Mutating a minibinder against a bacterial HEPN domain-containing protein

Target sequence: MMPHEEWLIKAEHDLQAAVMLKSNSNLLDTSVYHTQQCAEKALKAFLVYHKREIEKTHHLKPLLDACSAIDHEFFILKKDVIFLSPFAAEFRYPGECLIPDESDVMSAITSAEKILYFIKRKFL

Starting binder sequence: SKLLKKLEASLEVLKKRAAKLKEQADDDGDDDDASEPNRRLYKELMWKIEDYEEAIEFYKERAQ

Predicted structure:
Amino acid sequence: MMPHEEWLIKAEHDLQAAVMLKSNSNLLDTSVYHTQQCAEKALKAFLVYHKREIEKTHHLKPLLDACSAIDHEFFILKKDVIFLSPFAAEFRYPGECLIPDESDVMSAITSAEKILYFIKRKFL
Amino acid sequence: SKLLKKLEASLEVLKKRAAKLKEQADDDGDDDDASEPNRRLYKELMWKIEDYEEAIEFYKERAQ
């Protein structure tokens, strides 16, 4: 299995996890975390396919910038990346938690799907 | 969605932590290994703050 395919499989698993978790009101923050992880892994798959080094980062913007440097069409994903970026946050102290409502979760899933399928089309 | 207010509230807390981490990184003195963990944590937190600020601007635009 090619390394970029491994990243895509894990991205698909993150999307499936987000969809499953959205139905539990206690897990909405976990659901959107997986939407961000889906996007992160999909962007990394594209970079690996094009033999670029991947920084050990959870930040979507540098990954999107690197993808855009290869293929300018990635600009279309900018708003989705901005929307998903806060959901990677690891919270260490009270008051830092970002807990979405159900509509936020649905929007996050839609954005993650868009990013994943956009990138998968680049390999057809 | 109340996500904009949640982002703003969380951002304020993150900024206070960043200020504290910056003081700790500056107080670590003359660049020994003890200061590197605080500097790395500070940089990671500043990137998170940037992500939050950009998302807040995006949501304010959509709230129009």

All structures and binding changes here come from a computer model's assessment of each variant, and none is measured.

1. The first mutant changes the binder's D to G at position 31 and K to R at position 48. D31 lies in a loop with no lasting target contact, while K48, in helix 2, hydrogen-bonds to the backbone of target E90. What do these mutations do to binding? Prediction: Nothing notable; binding holds steady, and the starting design stays. R48 bonds to the target's F91 backbone and forms a salt bridge with E96, but sits near the positive R92. Attraction and repulsion may roughly cancel.

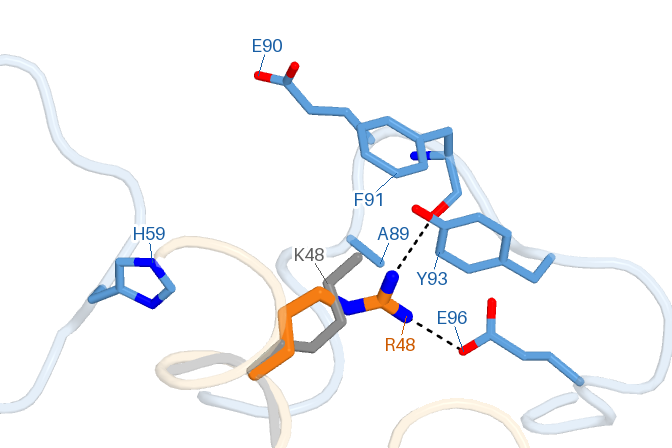
K to R at position 48 near target E90, F91 and E96, with the old side chain gray, the new one orange and target residues blue. Here and below, any dashes link polar atoms that lie close in one sampled model; only those that persist from model to model count as bonds in the text.

2. A mutant has L to F at position 3, K to E at 6, K to A at 48 and Y to R at 52. In helix 1, L3 rests on target F87, L98 and D104, and K6 bonds to the I99 backbone. In helix 2, K48 bonds to the target's E90 backbone and Y52 covers P86 and A89. Would this binder be worse or better? Prediction: Far worse. The model cannot place it reliably, so no single mutation can be blamed, though arginine seems a poor match for the nonpolar patch under position 52.

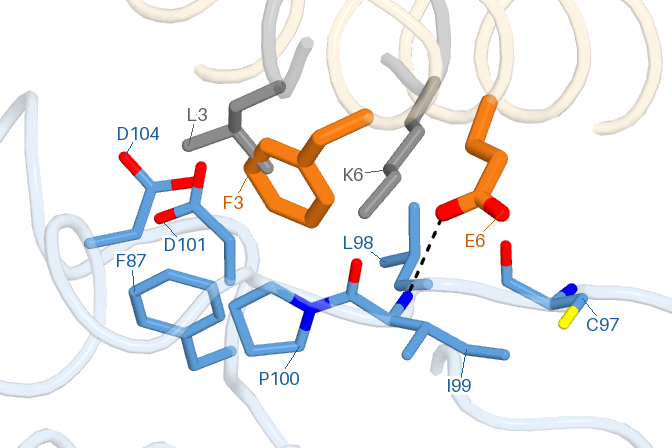
L to F at position 3 and K to E at 6, near target F87, L98, I99 and D104.

3. Take V to K at position 13 and K to R at 48. The binder's V13, in helix 1, lies against target G95 and E96, and K48 bonds to the E90 backbone. Would you expect these mutations to destabilise the complex? Prediction: Yes, it is likely destabilised. Both new side chains only graze the target, and binder S10 loses its hold on target E96. Since the arginine also appears in the neutral mutant 1, suspicion falls on K13, which may fit this loop less snugly than compact valine.

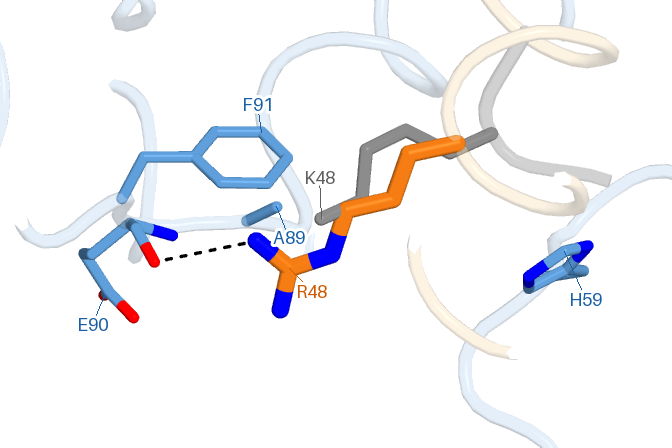
K to R at position 48, near target A89, E90 and F91.

4. Helix 1 receives S to L at position 10 and R to Y at 17. S10 touches target E96 and bonds to its backbone. R17 forms a salt bridge with that same glutamate and lies against target R92 and Y93. What happens to binding? Prediction: It weakens. L10 still touches target E96, and Y17 settles against Y93 and P94, but the original hydrogen bond and salt bridge are gone. New salt bridges, from binder E44 to target R92 and binder K48 to target E96, apparently do not compensate.

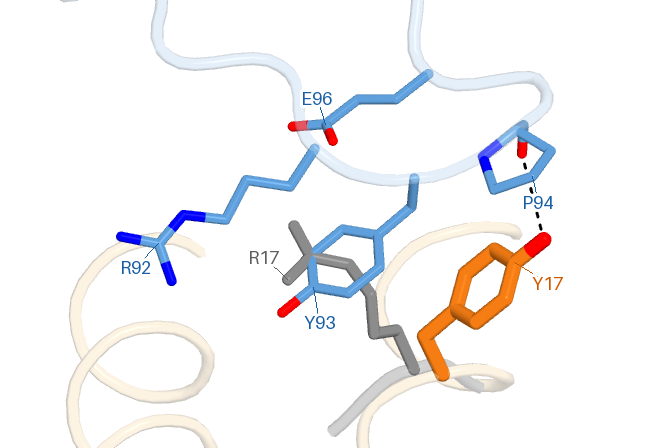
R to Y at position 17, near target R92, Y93, P94 and E96.

5. Helix 2 receives E to L at position 44, W to K at 47, Y to V at 52 and F to H at 58. E44 has no stable contact. On the target, W47 touches H59, Y52 touches P86 and A89, and F58 touches K79 and I82. Would these mutations make binding worse or better? Prediction: Much worse, with no dependable bound structure. Replacing so much aromatic surface at once plausibly undermines the helix's packing, but the individual effects cannot be separated.

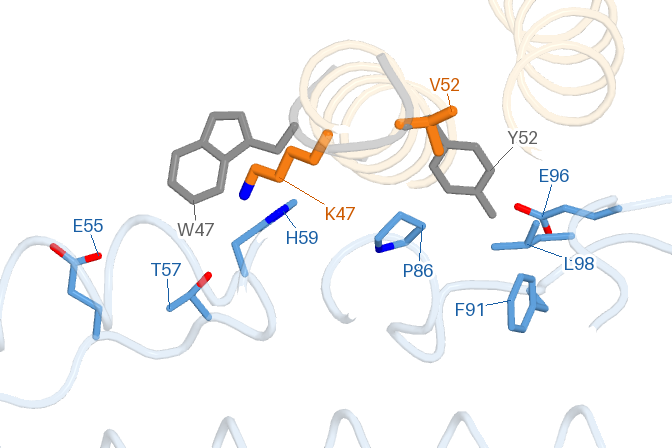
Y to V at position 52 and W to K at 47, near target H59, P86 and L98.

6. Consider L to E at position 7, S to A at 10, K to R at 48 and D to E at 51. In helix 1, L7 sits on target P86 and L98, and S10 bonds to the E96 backbone. In helix 2, K48 bonds to the target's E90 backbone, while D51 bonds to H59 and touches S85. Is the complex likely to be destabilised? Prediction: Yes. E51 keeps the aspartate's contacts, but E7 loses target P86, A10 lacks the hydrogen bond, and R48 merely rests on target A89. A charge on the greasy patch under position 7 is one plausible cost.

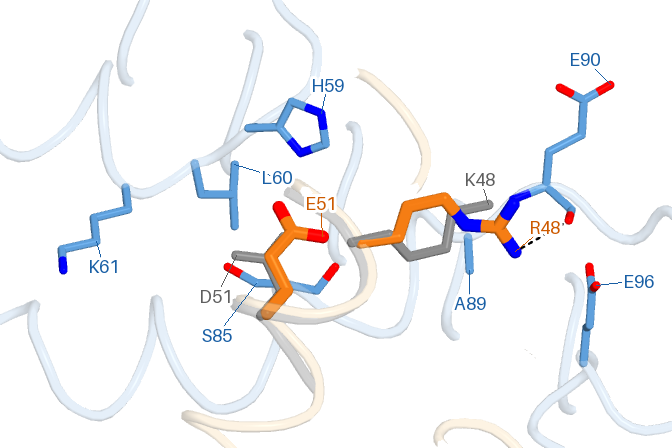
D to E at position 51 and K to R at 48, near target H59, S85 and A89.

7. This mutant has K to R at position 48, E to S at 50 and F to Q at 58, all in helix 2. K48 bonds to the backbone of target E90, E50 just brushes K61, and F58 lies on K79 and I82. What do the mutations do to binding? Prediction: They strengthen it, and this becomes the best design so far. R48 pairs with target E96, S50 makes no lasting contact, and binder L14 and L45 now meet target Y93. Q58 preserves the phenylalanine's packing while its amide bonds to the target's K79 backbone. That bond may matter, since R48 brings no gain in earlier combinations.

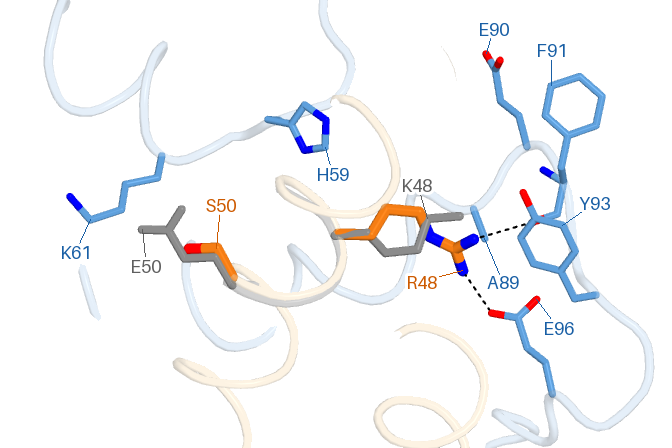
K to R at position 48 and E to S at 50, near target K61, E90 and E96.

8. Starting from mutant 7, change S to E at position 1, E to L at 44 and Q to R at 58. S1 is free of the target, E44 now hydrogen-bonds to target H59, and Q58 holds K79 and I82. Would the binder be worse or better? Prediction: Far worse, and its placement becomes uncertain. Leucine cannot make the histidine bond, and arginine would bring positive charge near target K79. Either could contribute.

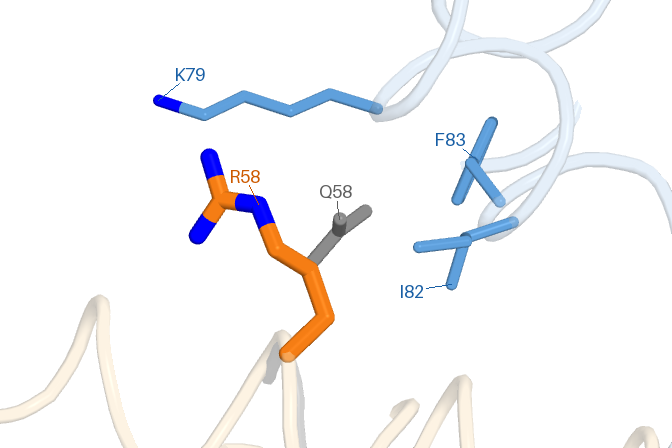
Q to R at position 58, near target K79, I82 and F83.

9. Try S to M at position 1, L to F at 3 and Y to T at 52. S1 touches nothing on the target. In the best design so far, L3 contacts target L98 and D104, and Y52 covers P86 and L98. Would you expect a less stable complex? Prediction: Yes, stability likely falls. M1 stays free and F3 adds contacts with target F83 and F87, but T52 no longer holds the target. Threonine is probably too short to cover the patch that the ring reaches.

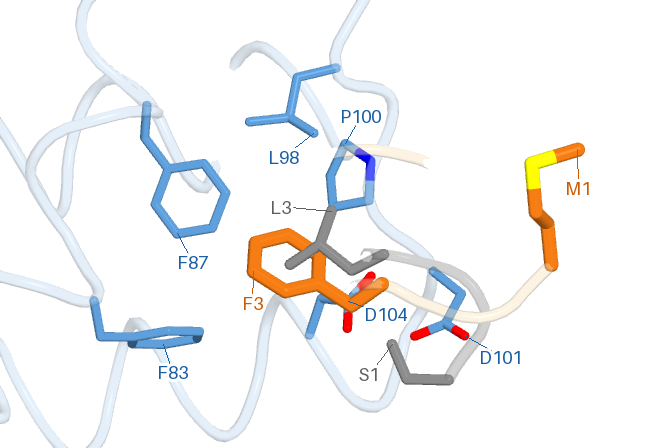
L to F at position 3 and S to M at 1, near target F83, F87, L98 and D104.

10. A mutant combines L to K at position 3, Y to V at 52, Q to W at 58 and Y to W at 59. On the target, L3 touches L98 and D104, Y52 touches P86 and L98, and Q58 holds K79 and I82. Binder Y59, late in helix 2, rests on target F83 in the starting design. How does binding respond? Prediction: It weakens sharply, and no trustworthy complex emerges. Losing the ring at 52 fits the earlier results, though the added charge and bulky tryptophans may also hurt.

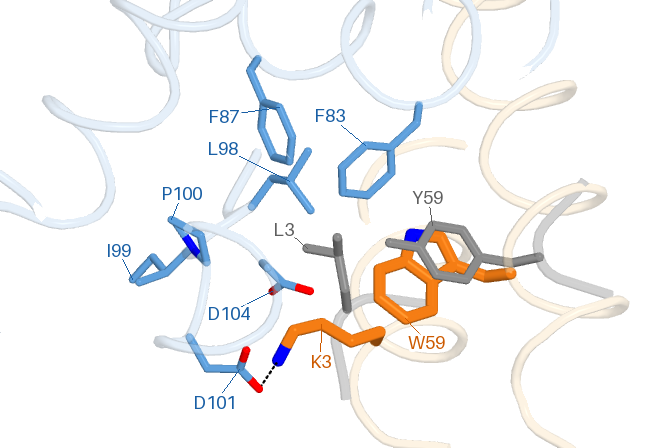
L to K at position 3 and Y to W at 59, near target F83, F87, L98 and D104.

11. Now take L to N at position 3, L to F at 14, L to H at 41 and E to Q at 54. In helix 1, L3 touches target L98 and D104, and L14 touches Y93. In helix 2, L41 skims target Y93 and E54 lies against K61. Would this make a worse binder or a better one? Prediction: A much worse one, with no reliable binding position. Polar asparagine may suit target L98 poorly, and glutamine removes a negative charge beside target K61, but the cause is unresolved.

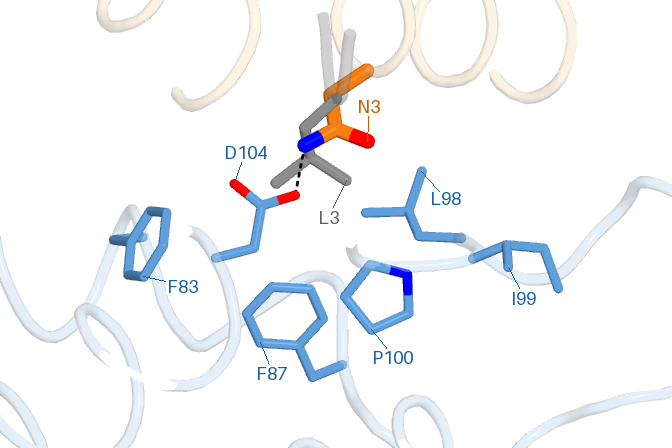
L to N at position 3, near target F87, L98 and D104.

12. The mutations are L to R at position 7, L to M at 14, D to E at 51 and Q to F at 58. On the target, L7 contacts P86 and L98, L14 contacts Y93, D51 holds H59 and S85, and Q58 holds K79 and I82. Would you expect them to destabilise the complex? Prediction: Yes, greatly. R7 keeps its packing and bonds to the target's F83 backbone, M14 moves to E96, and E51 still binds H59. F58 loses the bond to the target's K79 backbone. The contacts hardly explain so large a drop, although position 7 again carries a charge on a nonpolar patch.

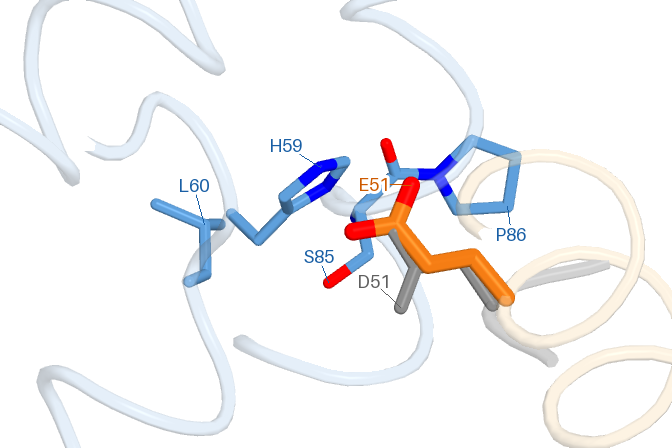
D to E at position 51, near target H59, S85 and P86.

13. Helix 1 receives L to K at position 3 and K to L at 6. L3 touches target L98 and D104, while K6 lies along L98 and bonds to the I99 backbone. What does this exchange do to binding? Prediction: It weakens it greatly. K3 gains a salt bridge with target D104 but leaves L98, and L6 touches only C97. Binder L7 also slips off target P86. The new charge pair seems a poor trade for the nonpolar packing and backbone bond.

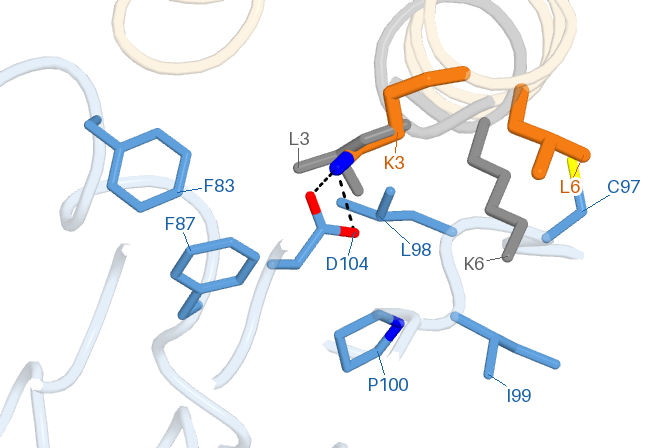
L to K at position 3 and K to L at 6, near target C97, L98, I99 and D104.

14. Change L to I at position 14 and W to M at 47. The binder's L14 rests on target Y93, and W47 on target H59. Would binding be worse or better? Prediction: Better, so both mutations are carried forward. I14 lies against target E96, and M47 keeps the contact with H59. Flexible methionine may fit beside the histidine more easily than tryptophan, but the contacts do not clearly explain the gain.

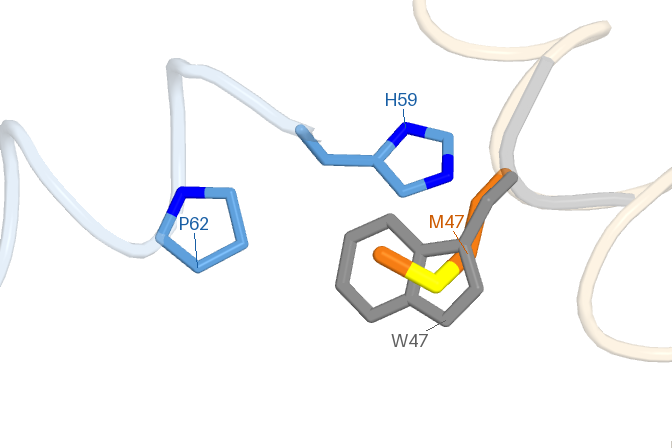
W to M at position 47, near target H59 and P62.

15. To mutant 14, add K to T at position 2, L to E at 41, Y to F at 52 and E to D at 54. K2 has no lasting contact. On the target, L41 grazes Y93, Y52 covers P86 and L98 and bonds to the P86 backbone, and E54 touches K61. Is the complex likely to be destabilised? Prediction: No, it is likely stabilised, making this the best design so far. T2 stays free, E41 hydrogen-bonds to target Y93, and D54 forms a salt bridge with K61. F52 retains the packing without a hydroxyl, suggesting that the ring is what counts. The new polar contacts may share the credit.

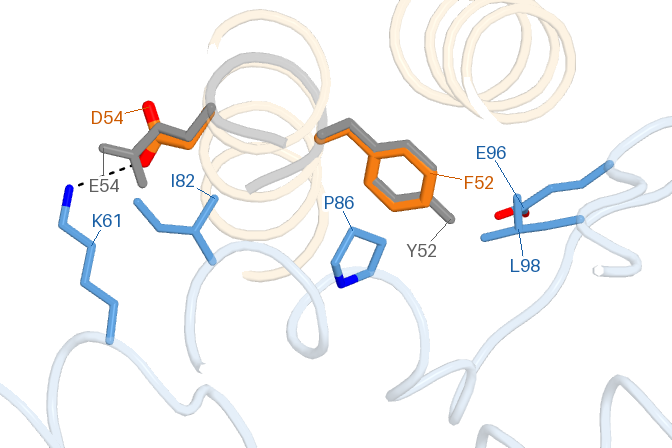
Y to F at position 52 and E to D at 54, near target K61, P86 and L98.

16. This mutant has K to R at position 6, R to H at 48, D to Y at 51 and Q to A at 58. K6 bonds to the target's I99 backbone, R48 to its F91 backbone and E96, D51 to H59, and Q58 to the K79 backbone. What happens to binding? Prediction: It weakens greatly, and the binder shifts on the target. R6 reaches target E90 and the E96 and L98 backbones, H48 bonds to Y93, and Y51 lies on H59 and K61, while A58 loses contact. Giving up the original polar anchors together probably outweighs these new contacts.

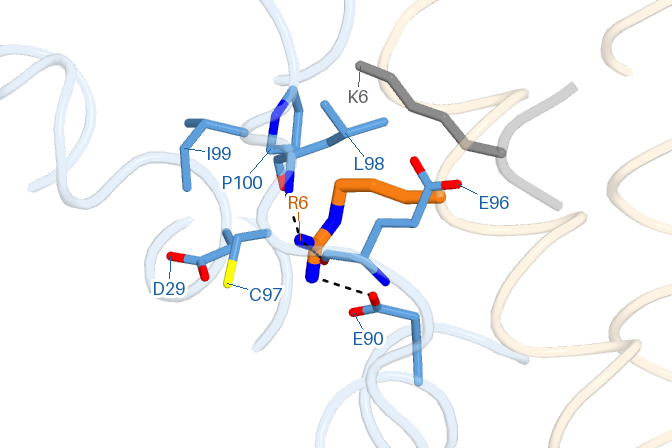
K to R at position 6, near target E90, E96, L98 and I99.

The best design overall is mutant 15, which includes the mutations of mutants 7 and 14. It has a confidently modelled interface and is predicted to bind far better than the starting design.

Final binder sequence: STLLKKLEASLEVIKKRAAKLKEQADDDGDDDDASEPNRREYKELMMRISDFEDAIEQYKERAQ

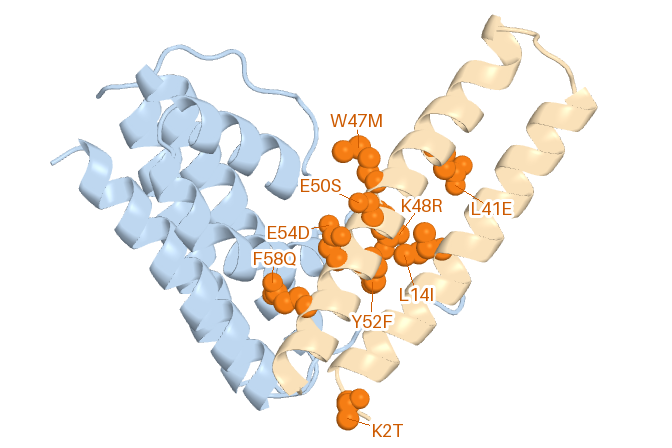
The final complex, with the target pale blue, the binder pale orange and side chains that differ from the start as orange spheres.

The predictions favor a nonpolar centre over target P86, F87 and L98, supplied by leucines at binder positions 3 and 7 and an aromatic ring at 52, with A55 alongside. Medium-sized nonpolar side chains suit the edges: V13 and I14 against target E96, L45 against Y93, and M47 against H59.

Around that centre, they favor well-placed polar groups. Binder K6 and Q58 bond to the target's I99 and K79 backbones, and R48 pairs with target E96. Acidic side chains serve at binder positions 44 and 51 for target H59, at 41 for Y93, and at 54 for K61.

They disfavor charges at binder positions 3 and 7, loss of the ring at 52, and replacement of K6 or Q58, even when new contacts appear. Because mutations are always tested in groups, these preferences are inferences from recurring patterns.